# Replacements in a nanobody against a DUF3343 domain-containing protein

Target, the DUF3343 domain-containing protein from Aminiphilus (possibly one domain of it): MPLTSVPWVYALFVTASDGMRLAAELKRRGTACTLCPTPRHLAKSCGLALRFAPEDEAAVRAAASSVAVEARYVREASEERGLAP

Starting nanobody, numbered sequentially along the chain as shown: QVQLQESGGGLVQPGGSLRLSCIASGRTFSIRTIGWFRQVPGKERTFVSGILWSDGATYYVNSVKGRFTISRDRAKNTVYLQMNSLKPEDTAVYYCAADLKGQRKSYWGQGTQVTVSS

Structure prediction before any mutation:
Amino acid sequence: MPLTSVPWVYALFVTASDGMRLAAELKRRGTACTLCPTPRHLAKSCGLALRFAPEDEAAVRAAASSVAVEARYVREASEERGLAP
Amino acid sequence: QVQLQESGGGLVQPGGSLRLSCIASGRTFSIRTIGWFRQVPGKERTFVSGILWSDGATYYVNSVKGRFTISRDRAKNTVYLQMNSLKPEDTAVYYCAADLKGQRKSYWGQGTQVTVSS
């Protein structure tokens, strides 16, 4: 059963390389995440964001610390009802 | 500082292919990443594909996986984007962007137009 509201967390970066470096570390650790365009309604960024489930935020932050990637984390209330790819 | 120059855009029919190139040049610099972004008029620029210079690992947004391939020529500081099975929704200005070691900003090229239409 899909959740009626599934908030995503986005990590936003100064540079695209920081986003790719974090994604590489998360892949090594087996933590699920998606590289995506920065959602239009979020703060300005380099055009690359990392999307992940809220329950993974601690793991994502630990990975970012381990590879010295600074990120701004924005939690978005999801309105996934009716959204399509 | 570095300058980026894209090339290879053009008009192509759906199902067609194009190969974009991005050459990085300038005084003393060390590339951390190079990637491709695209922008449709009236919308924000979005990530398409990128490559980490240290180990050559490649990254793609889901909408282009299996159709686009990023590669590099380290000797020429050049990155390529092979775009196959092109769709009208791939129509955009494609920008190359580089991030350098020791710097906190991205460098951008002028963009190259890709148009996929009948």
């Amino acid at each position: 059963m899909p959740l009626t509201s599934v908030p995503w967390v986005y990590a936003l970066f100064v540079t695209a390389s920081d986003g790719m470096r974090l994604a590489a570390e998360l892949k090594r650790r087996g933590t699920a995440c998606t590289l995506c365009p920065t959602p239009r309604h979020l703060a300005k960024s380099c055009g690359l964001a990392l999307r992940f489930a809220p329950e993974d935020e601690a793991a994502v932050r630990a990975a970012a610390s381990s590879v010295a990637v600074e990120a701004r984390y924005v939690r978005e209330a999801s309105e996934e009802r009716g959204l399509a790819p | 500082q570095v300058q980026l120059q894209e090339s290879g855009g053009g008009l192509v029919q759906p199902g067609g292919s194009l190969r974009l190139s991005c050459i990085a040049s300038g005084r003393t610099f060390s590339i951390r990443t190079i990637g491709w972004f695209r922008q449709v008029p009236g919308k924000e620029r979005t990530f398409v594909s990128g490559i980490l210079w240290s180990d050559g690992a490649t990254y793609y947004v889901n909408s282009v996986k299996g159709r686009f391939t990023i590669s590099r020529d380290r000797a020429k500081n050049t990155v390529y984007l092979q775009m196959n099975s092109l769709k009208p929704e791939d129509t955009a200005v494609y920008y190359c962007a580089a991030d350098l070691k020791g710097q906190r900003k991205s460098y951008w090229g002028q963009g190259t137009q890709v148009t996929v239409s009948s």

Every structure and every binding outcome below was computed by a structure prediction model; none was measured in an assay.

## Trial 1: I51F + L52F

Both positions lie in CDR2 of the binder. I51 made only marginal contact with the target's M20, while L52 lay firmly against the same methionine. The two replacements exchanged branched aliphatic side chains for larger aromatic ones.

When I51F + L52F was introduced into the starting design, binding to the target was predicted to be weakened. The starting design was kept. No reliable placement was obtained for the variant, so there are no new contacts to compare. The added bulk of two neighboring rings may have been hard to accommodate, but the trial does not separate them.

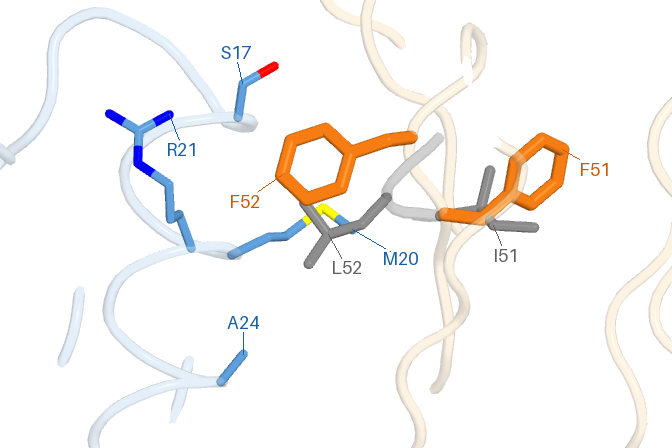
Close-up of I51F + L52F near target residues S17, M20, R21 and A24, with the old side chains in gray, the new ones in orange and the target in blue. These views use one predicted model apiece and draw its polar contacts as dashes; the discussion ignores those that don't recur across predictions.

## Trial 2: Y59V

Y59, also in CDR2, contacted M20, A24 and L35 of the target. The replacement removed an aromatic ring and its hydroxyl, leaving a small, branched, nonpolar side chain.

Y59V was a predicted gain for binding, and it was carried forward. V59 kept all three contacts and added A23. Nearby, the binder's L52 gained A24 and V61 gained L35, while F37 lost G47 and D99 lost T15. A likely reason is that a fully nonpolar side chain suits this mostly nonpolar patch better than one carrying a hydroxyl.

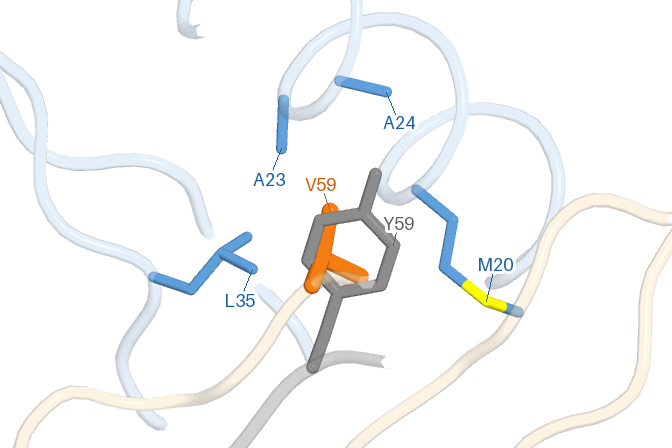
Close-up of Y59V with target residues M20, A23, A24 and L35.

## Trial 3: L52D + R104L

In the best design so far, L52 contacted M20, R21 and A24 of the target. R104, in CDR3, only grazed T15. One replacement put an acid in place of an aliphatic side chain; the other did the reverse with a base.

What L52D + R104L produced, where the target is concerned, was much weaker predicted binding, and neither replacement was kept. The model did not settle on a trustworthy arrangement. A charged aspartate facing M20 and A24 is a plausible cause, although R104L changed at the same time.

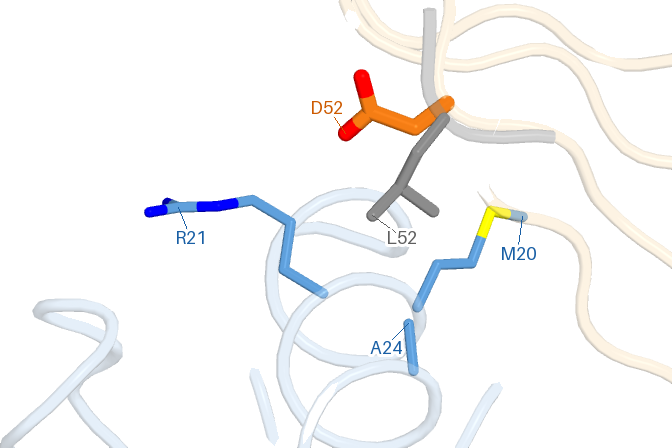
Close-up of L52D with target residues M20, R21 and A24.

## Trial 4: V59M + D99K

V59 contacted M20, A23, A24 and L35. D99, in CDR3, touched S17 and its side chain hydrogen-bonded to that residue's backbone. The pair introduced a longer, flexible nonpolar side chain at 59 and reversed the charge at 99.

When V59M + D99K was introduced into the best design so far, binding to the target was predicted to be greatly weakened. That design stood unchanged. The variant's interface could not be placed with confidence. Loss of the aspartate's hydrogen bond may have contributed, but M59 cannot be cleared of blame.

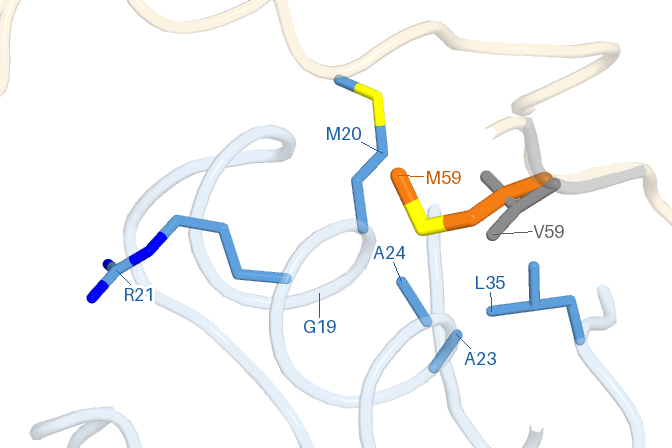
Close-up of V59M, with the variant laid onto the earlier design's pose, near target residues G19, M20, R21, A23, A24 and L35.

## Trial 5: T33Q

T33, in CDR1, rested against S17 and M20 of the target. Glutamine is longer than threonine, and ends in a polar amide.

T33Q was a large predicted loss for binding, and T33 was retained. This was a single replacement, so the loss belongs to it alone. No dependable set of contacts emerged. The amide was probably a poor partner for the nonpolar M20.

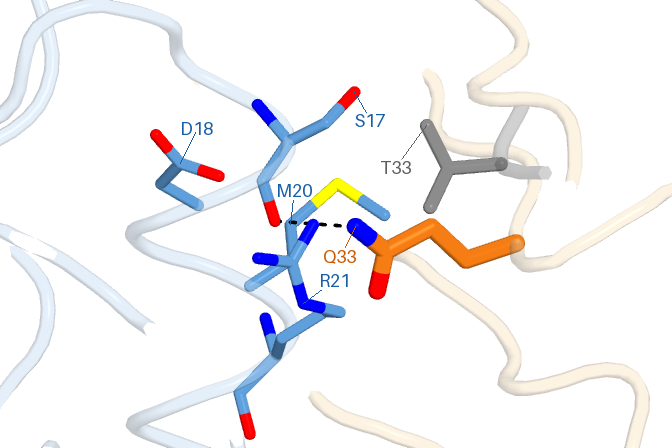
Close-up of T33Q with target residues S17, D18, M20 and R21.

## Trial 6: T33S + S106D

T33 again contacted S17 and M20, while S106 in CDR3 had no steady contact with the target. Serine keeps threonine's hydroxyl but lacks its methyl group; aspartate adds a negative charge at 106.

What T33S + S106D produced, where the target is concerned, was weaker predicted binding, so the best design so far was not altered. S33 hydrogen-bonded to S17 but no longer lay against S17 or M20. D106 made only slight contact with T15 and A16, and the binder's D99 lost its hydrogen bond to the backbone of S17. The missing methyl may explain part of the loss; D106 may explain the rest.

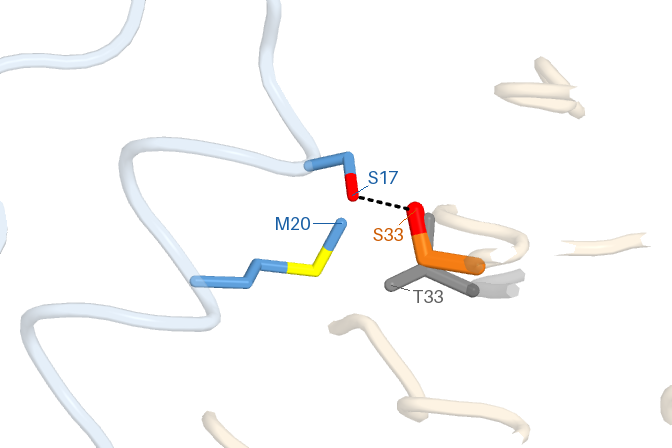
Close-up of T33S with target residues S17 and M20.

## Trial 7: R32Y + V59Y

R32, in CDR1, sat close to the target's R21, placing two positive charges near each other. V59 still contacted M20, A23, A24 and L35. The pair removed the charge at 32 and restored the starting tyrosine at 59.

When R32Y + V59Y was introduced into the best design so far, binding to the target was predicted to be weakened. Both replacements were dropped. Y32 contacted S17 and R21 and hydrogen-bonded to R21, but Y59 kept only M20 and L35. T33 and D99 gained hydrogen bonds to S17, while contacts were lost from F37 to A16, L52 to A24 and D99 to S17. Since V59Y reverses the gain of trial 2, it probably accounts for some of the loss; the effect of Y32 remains open.

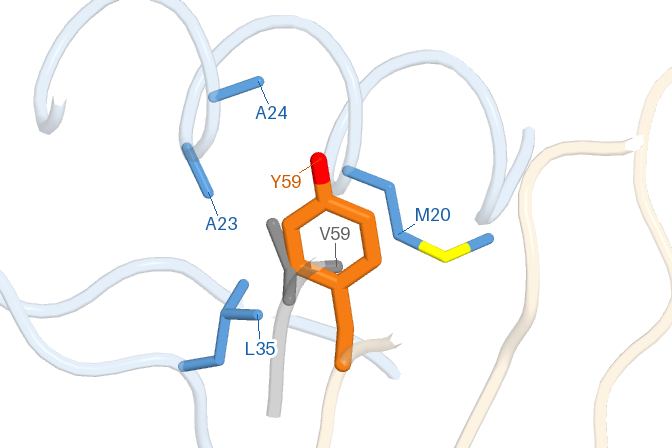
Close-up of V59Y with target residues M20, A23, A24 and L35.

## Trial 8: T33W + D99Y

T33 contacted S17 and M20; D99 touched S17 and hydrogen-bonded to its backbone. Both became large aromatic residues.

T33W + D99Y was a predicted loss for binding, and the best design so far remained in place. The binder settled on the target differently. W33 hydrogen-bonded to the backbone of P54 and E55 and lay against E55, E57 and A58, while Y99 contacted P54 and E55. Two bulky rings may not have fitted together at the original site, but the contacts do not show which one mattered.

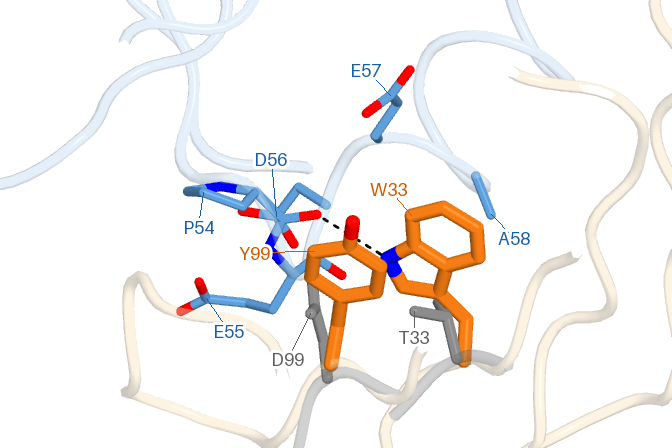
Close-up of T33W + D99Y, with the old binder laid onto the new pose, near target residues P54, E55, D56, E57 and A58.

## Trial 9: V59A

V59 contacted M20, A23, A24 and L35. Alanine is also nonpolar, but considerably smaller.

What V59A produced, where the target is concerned, was weaker predicted binding, and V59 was kept. A59 reached only M20. The binder's V61 moved from L35 to C36 and P37, and L52 lost A24. Alanine was probably too small to cover the patch.

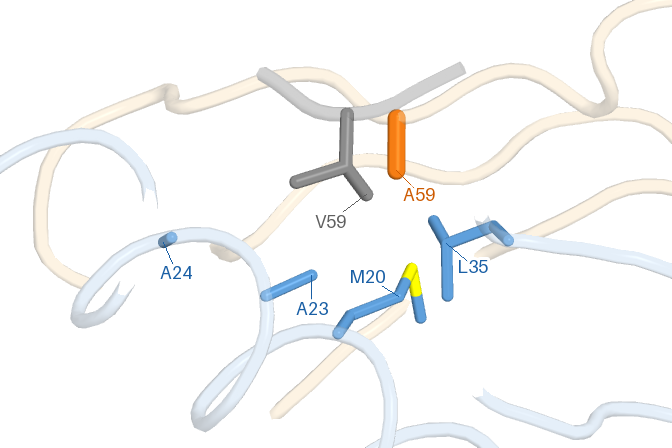
Close-up of V59A with target residues M20, A23, A24 and L35.

## Trial 10: L52M + V59W

L52 contacted M20, R21 and A24, and V59 contacted M20, A23, A24 and L35. Both replacements stayed largely nonpolar, with tryptophan adding much the greater bulk.

When L52M + V59W was introduced into the best design so far, binding to the target was predicted to be greatly weakened. Neither replacement was adopted. The variant had no credible placement, so the contacts do not explain the loss or divide it between the two.

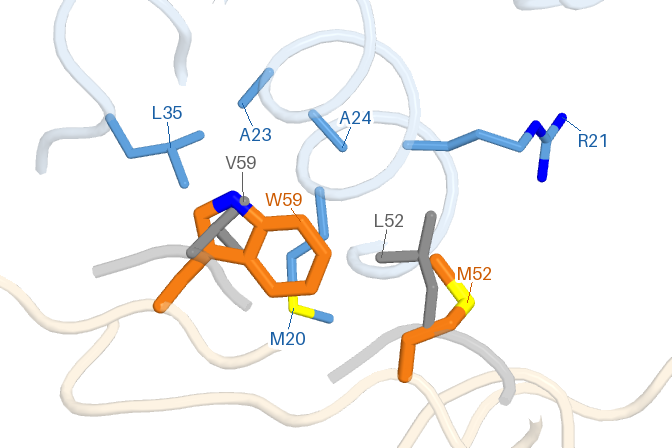
Close-up of L52M + V59W with target residues M20, R21, A23, A24 and L35.

## Trial 11: R32E + V59F

R32 still faced the like charge of R21, and V59 held its four contacts with M20, A23, A24 and L35. The pair reversed the charge at 32 and put a ring without a hydroxyl at 59.

R32E + V59F was a predicted gain for binding, and both replacements were carried forward. E32 contacted S17 and formed a salt bridge with R21. F59 preserved all four contacts of V59. D99 gained a hydrogen bond to S17, V61 exchanged L35 for C36, and L52 lost A24. Opposite charges at 32 and R21 are a likely reason, though the share due to F59 is unknown.

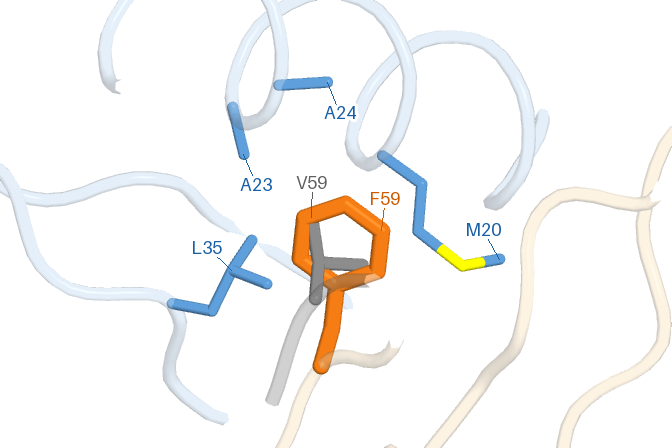
Close-up of V59F with target residues M20, A23, A24 and L35.

## Trial 12: L52Y + R104P

L52 now contacted M20 and R21. R104 touched V14 and formed a salt bridge with the target's D18. The replacements brought in a hydroxyl-bearing ring at 52 and an uncharged proline at 104.

What L52Y + R104P produced, where the target is concerned, was much weaker predicted binding, and both were rejected. No firm interface was predicted. Proline cannot form the salt bridge with D18, which may have hurt, but Y52 could equally be involved.

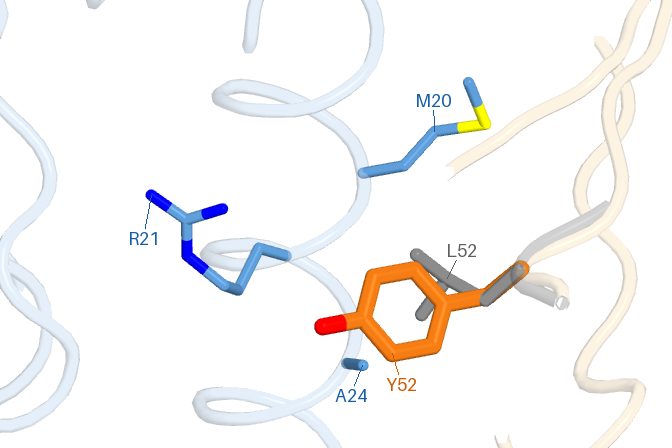
Close-up of L52Y with target residues M20, R21 and A24.

## Trial 13: D99L + R104L

D99 touched S17, hydrogen-bonded to it, and also hydrogen-bonded to the backbone of A16 and S17. R104 kept its contact with V14 and its salt bridge with D18. Leucine replaced both charged residues.

When D99L + R104L was introduced into the best design so far, binding to the target was predicted to be greatly weakened. D99 and R104 were retained. The model offered no convincing arrangement. Leucine can supply neither the hydrogen bonds nor the salt bridge, a probable reason for the loss of the pair.

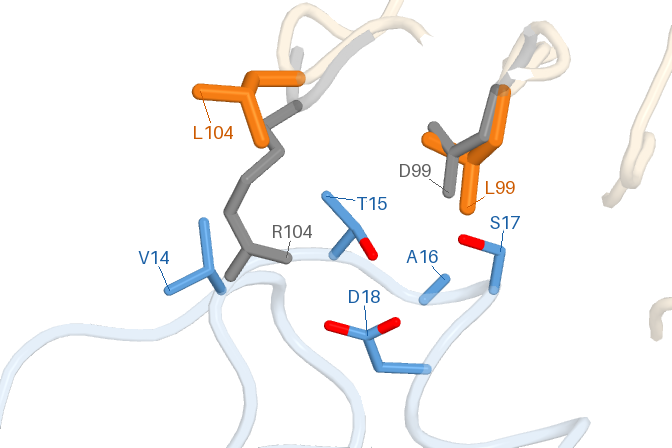
Close-up of D99L + R104L, with the variant laid onto the earlier design's pose, near target residues V14, T15, A16, S17 and D18.

## Trial 14: F59L + D99Q

F59 contacted M20, A23, A24 and L35, and D99 had the same contacts with A16 and S17 as in trial 13. Leucine kept position 59 nonpolar without a ring; glutamine kept position 99 polar without a charge.

F59L + D99Q was a predicted loss for binding, and the best design so far was left as it was. L59 lost A24. Q99 hydrogen-bonded to T15 and contacted T15 and S17, while E32 lost its contact with S17. Reduced coverage by L59 and the lost hydrogen bonds of D99 may both have counted.

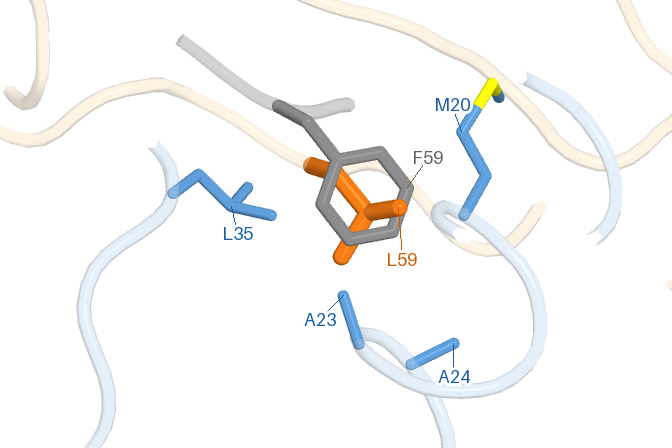
Close-up of F59L with target residues M20, A23, A24 and L35.

## Trial 15: T33W + D99G

T33 contacted S17 and M20, and D99 retained its hydrogen bonds to A16 and S17. This pair placed a large aromatic side chain at 33 and removed the side chain at 99 altogether.

What T33W + D99G produced, where the target is concerned, was tighter predicted binding, and both replacements were carried forward. W33 contacted A16, S17 and M20 and hydrogen-bonded to S17, while G99 only brushed S17. F47 gained L35, A57 gained K27, and L52 exchanged M20 for A24; E32 lost its contact with S17. The broad ring probably made up for the contacts lost with D99, and glycine may have left room for it.

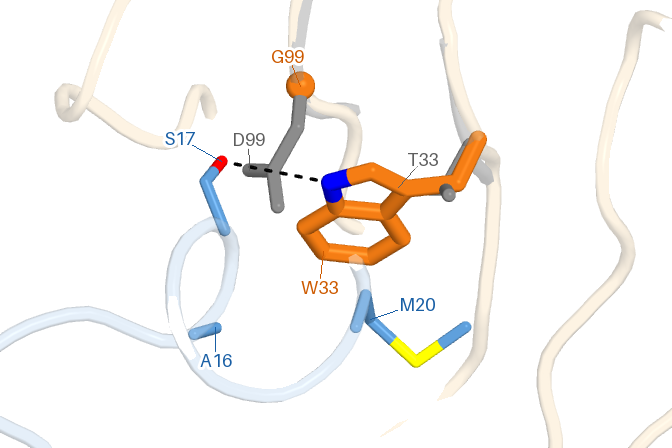
Close-up of T33W + D99G, with the old binder laid onto the new pose, near target residues A16, S17 and M20.

## Trial 16: G50R + F59G

G50, in CDR2, made marginal contact with M20. F59 contacted M20, A23, K27 and L35. The pair added a long, charged side chain at 50 and removed the ring at 59.

When G50R + F59G was introduced into the best design so far, binding to the target was predicted to be greatly weakened. Neither replacement was kept. The binder shifted to a different placement, in which R50 lay against M20 and G59 had no steady contact. Losing the ring at 59 is a likely cause, with R50 a possible contributor.

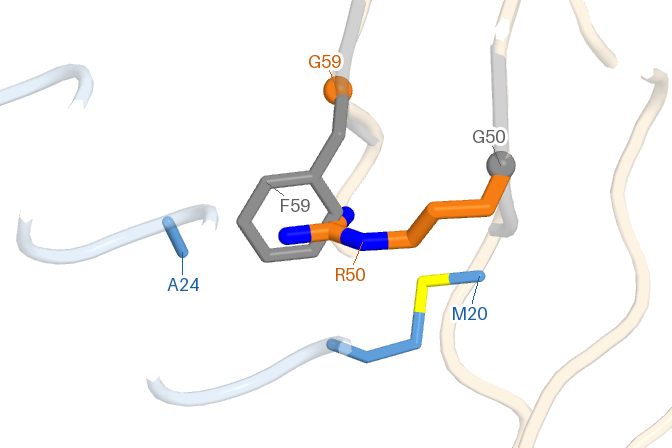
Close-up of G50R + F59G, with the old binder laid onto the new pose, near target residues M20 and A24.

## Final design

The overall best was the design from trial 15, which carries R32E + T33W + Y59F + D99G relative to the start. Its binding was predicted to be far better than the starting design's, with a confidently modelled interface.

Final nanobody: QVQLQESGGGLVQPGGSLRLSCIASGRTFSIEWIGWFRQVPGKERTFVSGILWSDGATFYVNSVKGRFTISRDRAKNTVYLQMNSLKPEDTAVYYCAAGLKGQRKSYWGQGTQVTVSS

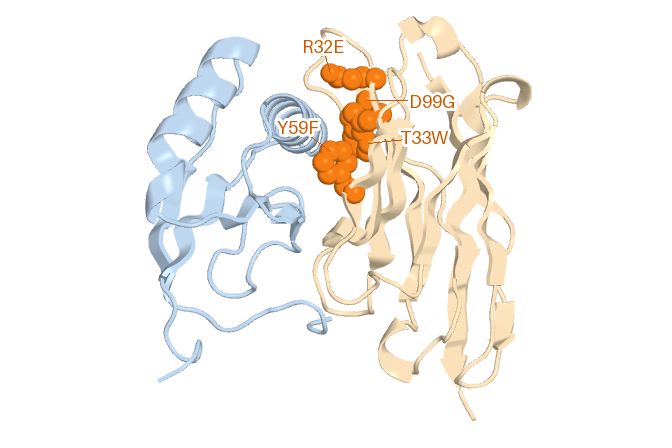
The whole final complex, with the target in pale blue, the binder in pale orange and the side chains that differ from the start as orange spheres.

## What this target wants from a binder

The predictions favor a nonpolar side chain of substantial size at position 59, facing M20, A23, K27 and L35. Valine surpassed both tyrosine and alanine in single replacements. Phenylalanine is the current choice, but it arrived with R32E, so its advantage over valine is not isolated.

At position 33, the side chain should keep contact with M20. Glutamine alone was strongly disfavored, and serine lost that contact in a losing pair. Tryptophan was favored alongside G99 but not alongside Y99, in an earlier background, so positions 33 and 99 are best chosen together. Without W33, D99 made useful-looking hydrogen bonds, and no pair that replaced it was favored.

Near R21, an acid at position 32 is the sensible choice, and a base is best avoided. At position 104, arginine can pair with D18; leucine and proline appeared only in losing pairs. Leucine at 52 also deserves caution: phenylalanine, aspartate, methionine and tyrosine all failed there in the predictions, though never alone.

The framework residues F37, T46, F47 and V61 contribute further contacts around A16, C36, P37 and L48, and the backbone of CDR3 hydrogen-bonds to T15, S17 and R21. None of the framework positions was varied, so the predictions favor leaving them alone without showing that they are optimal.